# Mutating a nanobody against an archaeal DUF1922 protein

The target is a small DUF1922 domain-containing protein from Archaea. Its binding site combines an exposed strand, the loop leading into it and one face of the C-terminal helix, with hydrophobic side chains bordered by charged ones.

Target sequence: MYVVVSCQRCNNLLLGDTRHRTRACPHCGLRMVLRGRRVLAKTESSQDAVAMIQELKKRDAEES

Starting nanobody: QVQLVESGGGLVQAGGSLRLSCAASRSMRRIATIGWYRQAPGKQRELVADIFFDGEKDYADSVKGRFTIARDNAKNTAYLQMNSLKPEDTAVYYCNAFLLGRGGEDLWGQGTQVTVSS

This is the structural model for those sequences.
């Protein structure tokens, strides 16, 4: 299963594979424990996880 | 900023139902995840249910089949329908929202007491 989380250091969105305990942020390199992060989305498909990140970024850019 | 206001808690007999509400003060469009947590005396706060931005839901095993989470983006409100309540469901229930933007932010409501008597 894949989760979408935000990096606690650089705030970029990333996917993590829940079969692993940690994930290094692909943007800044910080290694994070996935269980402690707030989950923003879940999917069994890594391709869907990438699309979900793009949608969340779009919503983040919207006003009001 | 977004504020969360919980309502709907109370005293109920085992087997009964309650519906909790969490009203957001502004649009929920930038809320990625909204969820319900609970904390019983002497216990750590635990996740009860999440609803994600795309409408998918996740439940703690102890409440599956009994509780239903929903979000109504038009009314800026999230709900937790609690059916077949048990004494072990007794806790303070908290609404939580993860707001997008500027590194993300967890928002918490004040909590509402749910007491289930046998």
């Amino acid at each position: 299963m894949y989760v979408v989380v935000s990096c606690q250091r650089c705030n970029n969105l990333l996917l993590g594979d829940t079969r692993h305990r940690t994930r290094a942020c692909p943007h800044c390199g910080l290694r994070m424990v996935l269980r402690g992060r707030r989950v923003l989305a879940k999917t069994e498909s890594s391709q869907d996880a990438v699309a979900m990140i793009q949608e969340l970024k779009k919503r983040d850019a919207e006003e009001s | 900023q977004v504020q969360l206001v919980e309502s709907g808690g109370g005293l109920v007999q085992a087997g009964g139902s309650l519906r909790l509400s969490c009203a957001a003060s502004r649009s929920m469009r930038r809320i990625a995840t909204i969820g319900w947590y609970r904390q019983a005396p002497g216990k750590q706060r635990e996740l009860v249910a999440d609803i994600f931005f795309d409408g998918e839901k996740d439940y703690a095993d102890s409440v599956k089949g009994r509780f239903t989470i929903a979000r109504d983006n038009a009314k800026n409100t999230a709900y937790l329908q609690m059916n077949s309540l048990k004494p072990e469901d007794t806790a303070v229930y908290y609404c939580n929202a993860f707001l997008l933007g500027r590194g993300g932010e967890d928002l918490w409501g004040q909590g509402t007491q749910v007491t289930v008597s046998s």

Numbering is sequential along each chain, not an antibody scheme. All structures and binding effects here are computed predictions, not experimental findings. Each variant is made from, and compared with, the best design so far, called the working design.

## D54N/L100Y/G101R

The predicted effect of D54->N/L100->Y/G101->R is positive. In CDR2, N54 packs against target A41 and M52 and hydrogen-bonds to the K42 backbone, where aspartate only grazed M52. In CDR3, Y100 keeps leucine's contacts with target L56 and D60, reaches L13 and L40, and hydrogen-bonds to the N11 backbone. Nearby, binder F53 gains a backbone hydrogen bond with target L40.

These gains plausibly outweigh the loss of position 101's backbone bond to target D60 and several contacts with target R38, though no single mutation can take the credit. All three enter the working design.

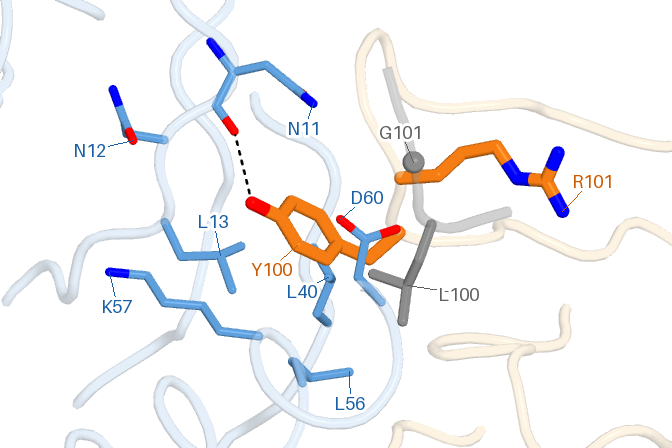
L100->Y and G101->R near target N11, L13, L40, L56 and D60, with old side chains gray, new ones orange and target residues blue. Only one of the repeated predictions is pictured each time, with dashes for its possible hydrogen bonds; the text follows the consensus of the predictions, so the two can differ.

## F52R

F52->R is predicted to be deleterious. The CDR2 phenylalanine lies along the target from V39 to K42. Arginine covers only L40 and K42, and puts a positive charge beside that lysine. Binder T33 and F53 also lose their hydrogen bonds to the target backbone, suggesting a poorer fit along the strand.

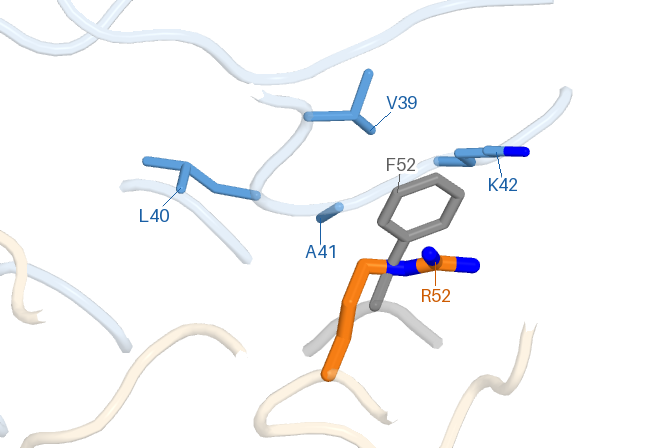
F52->R beside target V39, L40, A41 and K42.

## T33I

T33->I is predicted to be severely damaging. In CDR1, threonine hydrogen-bonds to the backbone of target V39. Isoleucine is bulkier and lacks the hydroxyl, either of which could matter, but no reliable binding mode emerges to inspect.

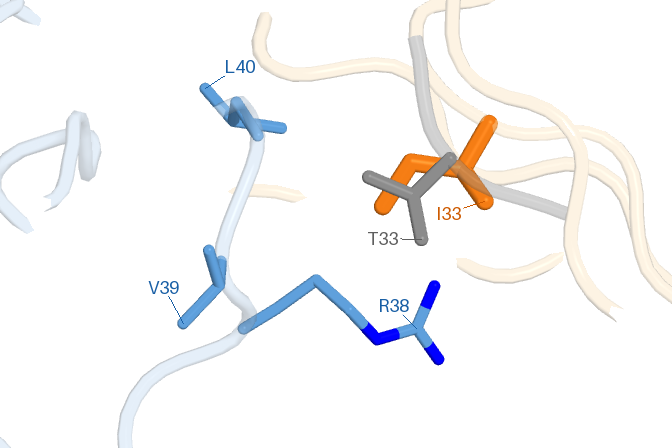
T33->I beside target R38, V39 and L40.

## F52I

F52->I gives a poorer predicted binder. Isoleucine touches the same four target residues as phenylalanine, yet binder T33 loses its bond to V39 and binder D58 its salt bridge with K42. Hydrophobicity alone seems insufficient, and the flat ring may help position its neighbors.

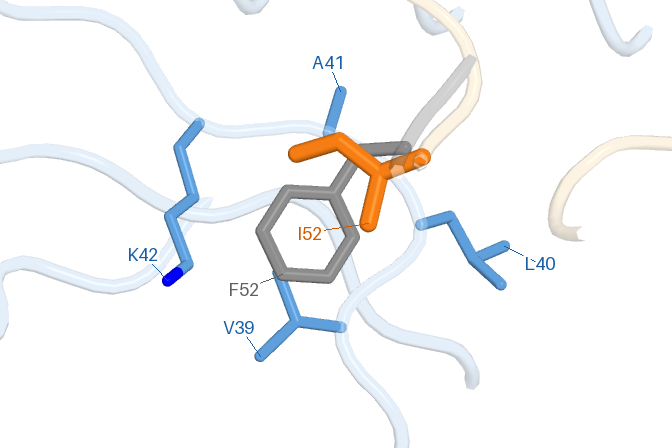
F52->I against target V39 through K42.

## F52A/F53W/G103S

F52->A/F53->W/G103->S is predicted to be very harmful. It removes the ring lying on the target strand, enlarges the ring packed against helix residues M52, E55, L56 and R59, and adds a side chain near target N11. The complex cannot be modelled confidently, and the causes cannot be separated.

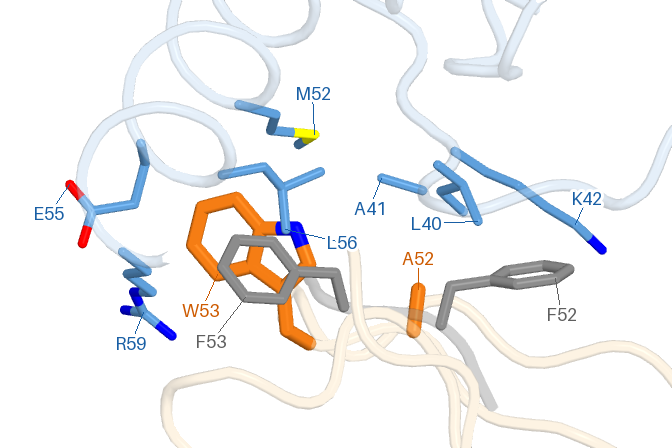
F52->A and F53->W near target L40, K42, M52 and L56.

## F53L/N54Q/Y100G

The predicted effect of F53->L/N54->Q/Y100->G is strongly negative, again with no dependable structure. Two aromatic rings that covered target L56 and its surroundings disappear, and the amide that reached the target K42 backbone moves onto a longer arm. Lost packing is a reasonable guess at the cause.

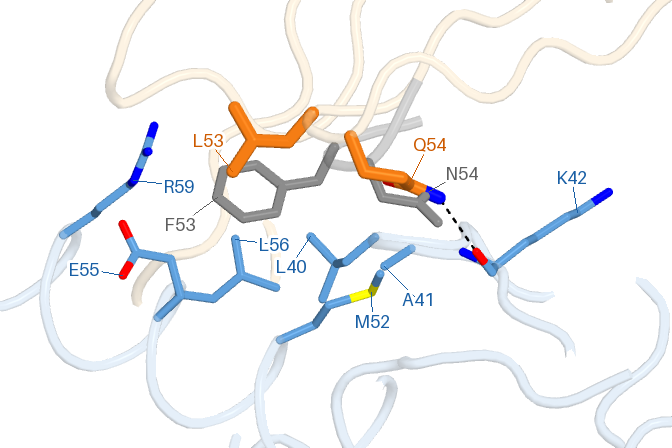
F53->L and N54->Q near target A41, K42, M52 and L56.

## R30N

R30->N is predicted to be beneficial. This CDR1 arginine formed a salt bridge with target D60 and touched E63. Asparagine gives up the bridge and packs against R59 and E63. A short, neutral side chain may sit more comfortably beside the positive R59, although the contacts don't settle this. N30 joins the working design.

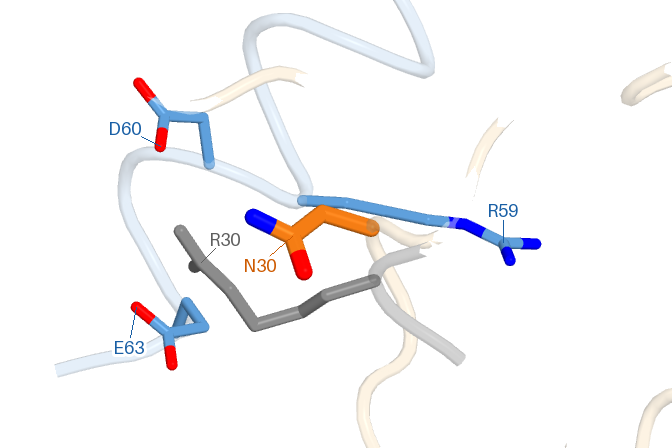
R30->N beside target R59, D60 and E63.

## F98Y/Y100H/G103F

F98->Y/Y100->H/G103->F is a poorer predicted binder. In CDR3, Y98 keeps the packing on target R38 and L40 and adds a hydrogen bond to S6, while F103 trades glycine's backbone bond to S6 for contact with C10 and N11. H100 still reaches target N11, L13 and L40, but no longer L56, K57 or D60. Losing that link to the helix may be the main cost.

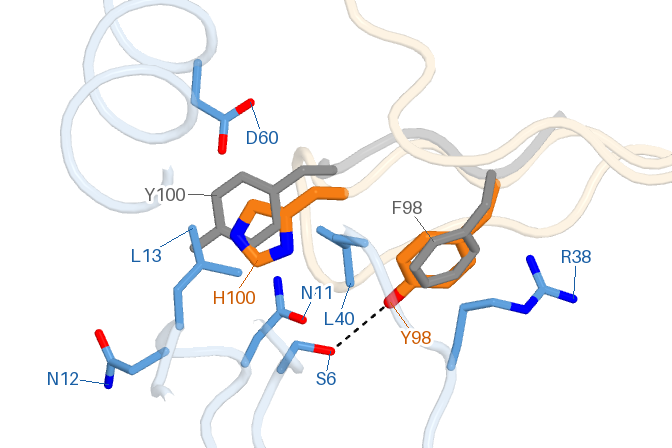
Y100->H and F98->Y near target S6, N11, L13, R38 and L40.

## F52R/G103Y/D106A

F52->R/G103->Y/D106->A is predicted to be highly deleterious. R52 now hydrogen-bonds to the target V39 backbone, while binder T33 loses its own bond there and D58 its bridge to K42. Y103 only brushes target N11, and A106 cannot replace aspartate's salt bridge with R38. Losing both ion pairs probably compounds the cost of replacing F52.

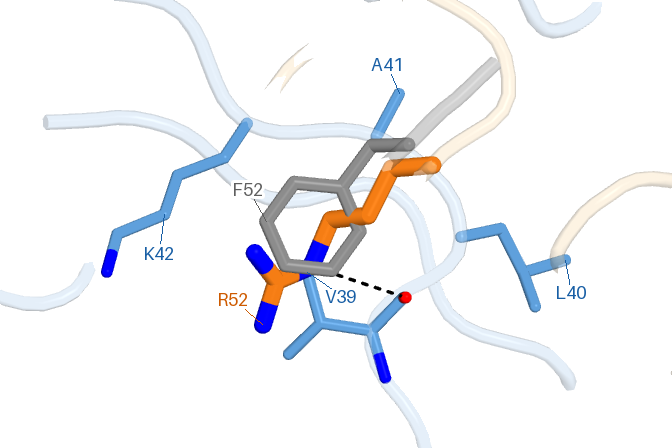
F52->R along target V39 through K42.

## T33V

The predicted effect of T33->V is sharply negative. Valine is nearly threonine's shape, with a methyl in place of the hydroxyl. It packs on target L40 but loses the bond to V39, and binder F52 and F53 lose contacts with L40. Together with the isoleucine result, this points to the hydroxyl as an anchor.

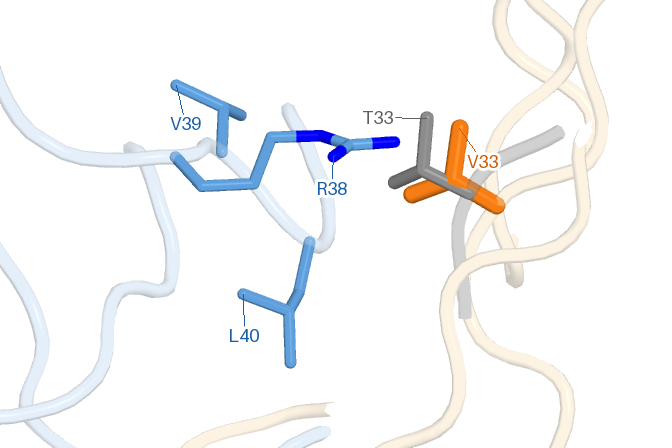
T33->V next to target R38, V39 and L40.

## E56Y

E56->Y is predicted to be advantageous. The CDR2 glutamate rested against target K42 without forming a salt bridge. Tyrosine keeps that contact and also reaches M1, so its ring probably makes better use of the nonpolar parts of both side chains. The working design takes on Y56.

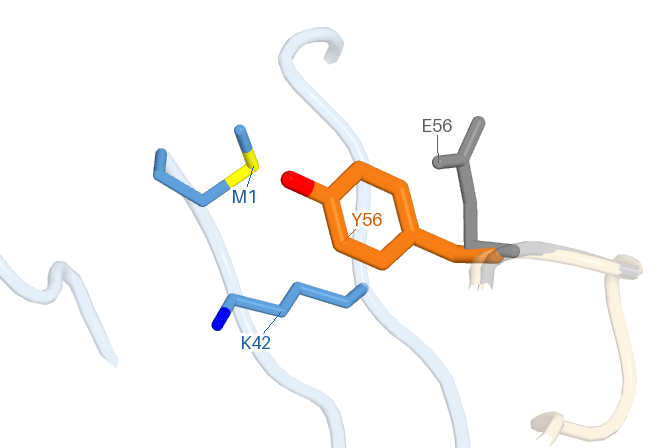
E56->Y beside target M1 and K42.

## G104A

G104->A is predicted to be neutral. The CDR3 glycine had no consistent target contact, and alanine only skims S6 and N11. Binder R102 gains a backbone bond to target D60 without apparent benefit. The position seems peripheral, and G104 stays.

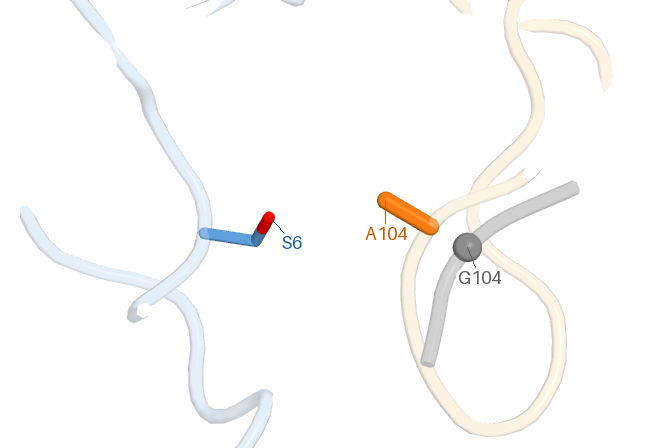
G104->A near target S6.

## T33V/F52Y/F98L

T33->V/F52->Y/F98->L yields a much poorer predicted binder. Y52 and L98 touch the same target residues as the phenylalanines they replace. V33 again loses the bond to target V39, and the hydrogen bonds from binder F53 to L40 and Y100 to N11 vanish too. Valine alone was already very costly, so this says little about the other two mutations.

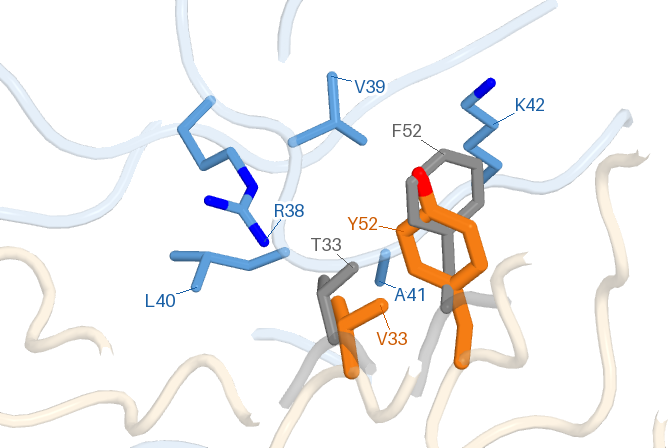
F52->Y and T33->V along target R38 through K42.

## F52R/Y100T/G103K

F52->R/Y100->T/G103->K is predicted to be very damaging. R52 again bonds to target V39 while binder T33 lets go, and the D58 bridge to target K42 breaks. T100 hydrogen-bonds to target D60 but loses L56 and the N11 backbone, and K103 rests on N11. New helix contacts from binder R29 and N30 evidently don't compensate.

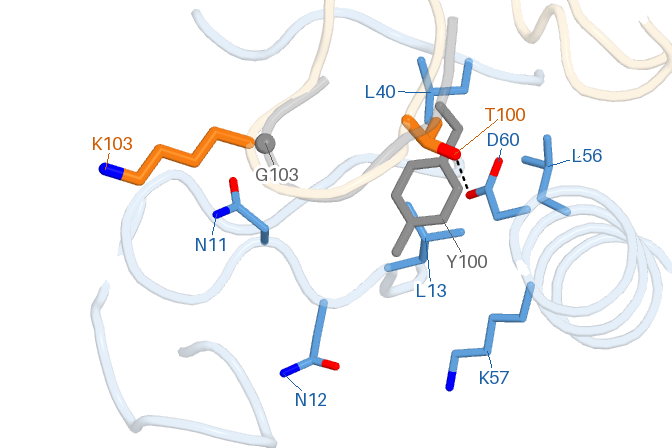
Y100->T and G103->K near target N11, L13, L56 and D60.

## F53L

On its own, F53->L is predicted to be severely harmful. Phenylalanine packs against target E55, L56 and R59 while its backbone pairs with L40. Leucine reaches only M52 and L56, and the backbone bond is lost. It appears too small to span helix and strand.

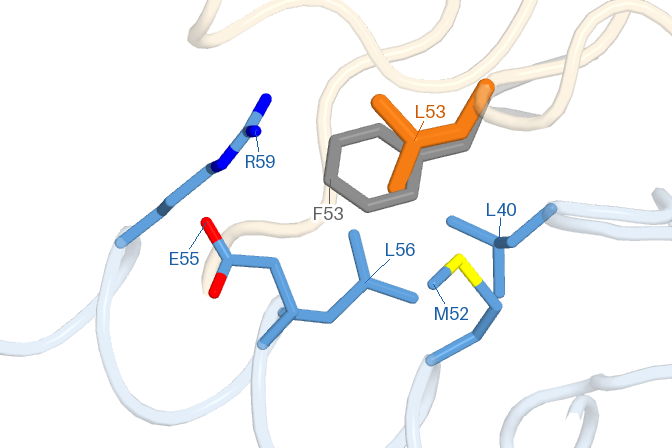
F53->L among target L40, M52, E55, L56 and R59.

## D58E

D58->E is predicted to be tolerated, with essentially no change. Both acids form the salt bridge with target K42, whose flexible side chain presumably accommodates the extra length. The working design keeps D58.

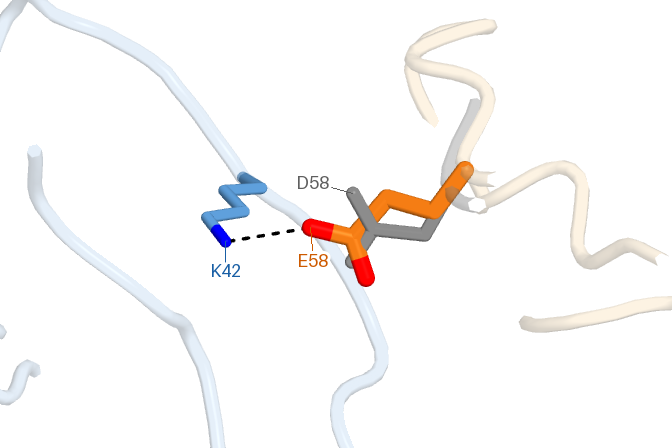
D58->E beside target K42.

## F53Y

F53->Y has a strongly negative predicted effect. Tyrosine keeps phenylalanine's contacts, touches target M52 and adds hydrogen bonds to E55 and R59, so the contacts don't explain the result. Perhaps the hydroxyl crowds a snug site or is costly to remove from water.

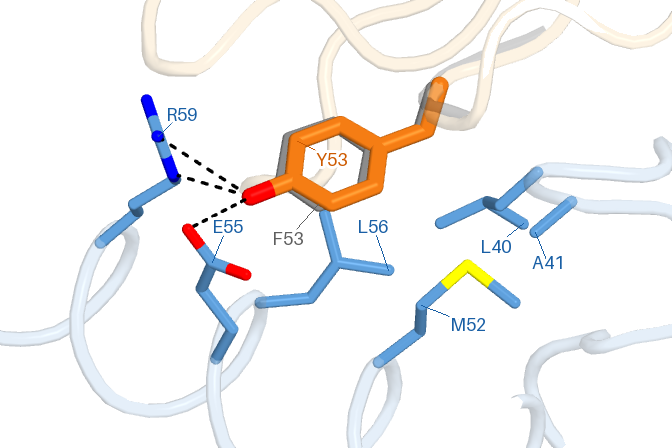
F53->Y near target L40, E55, L56 and R59.

## F53M

F53->M is predicted to be highly deleterious. Methionine preserves the backbone bond with target L40 and packs on A41, M52 and L56, but misses E55 and R59. Taken with leucine and tyrosine, this suggests the site suits a flat, wholly nonpolar ring.

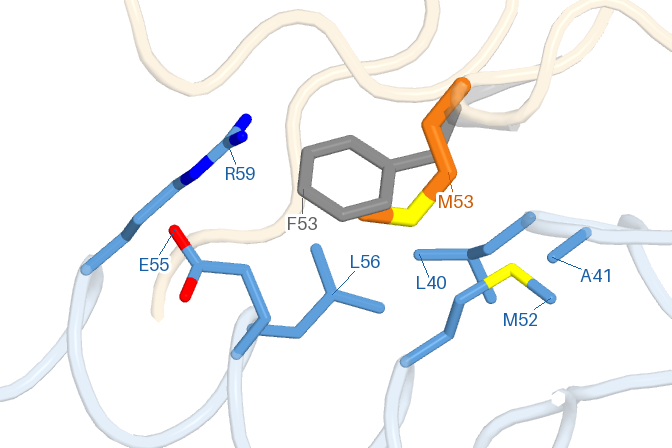
F53->M near target L40, A41, M52 and L56.

## The final design

The best design carries R30->N/D54->N/E56->Y/L100->Y/G101->R. It is a far better predicted binder than the start, with moderate confidence in the modelled interface.

Final nanobody: QVQLVESGGGLVQAGGSLRLSCAASRSMRNIATIGWYRQAPGKQRELVADIFFNGYKDYADSVKGRFTIARDNAKNTAYLQMNSLKPEDTAVYYCNAFLYRRGGEDLWGQGTQVTVSS

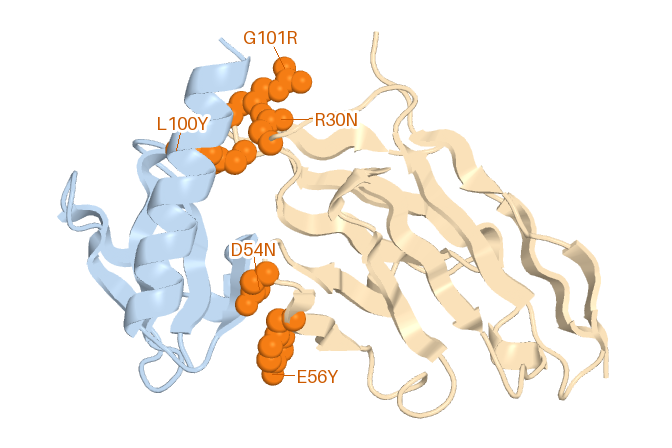
The final complex, with the target pale blue, the binder pale orange and side chains that differ from the start as orange spheres.

## What this target wants

The predictions favor a binder that hydrogen-bonds to the target backbone from V39 to K42 and covers the adjacent surface with aromatic rings. The clearest preferences are threonine at binder position 33 and phenylalanine at 52 and 53. Tyrosine at 56 and asparagine at 30 each help individually. N54 and Y100 contribute backbone-directed hydrogen bonds and packing, though neither was tested alone.

The modelled interface also pairs target K42 with either acid at binder position 58, and target R38 with binder N96, F98 and D106.

The predictions argue against aliphatic replacements for T33, arginine or isoleucine at 52, and even conservative changes to F53. Shrinking Y100 also looks risky, although it was only tried alongside other mutations. Extra hydrogen bonds or salt bridges do not by themselves make a better predicted binder.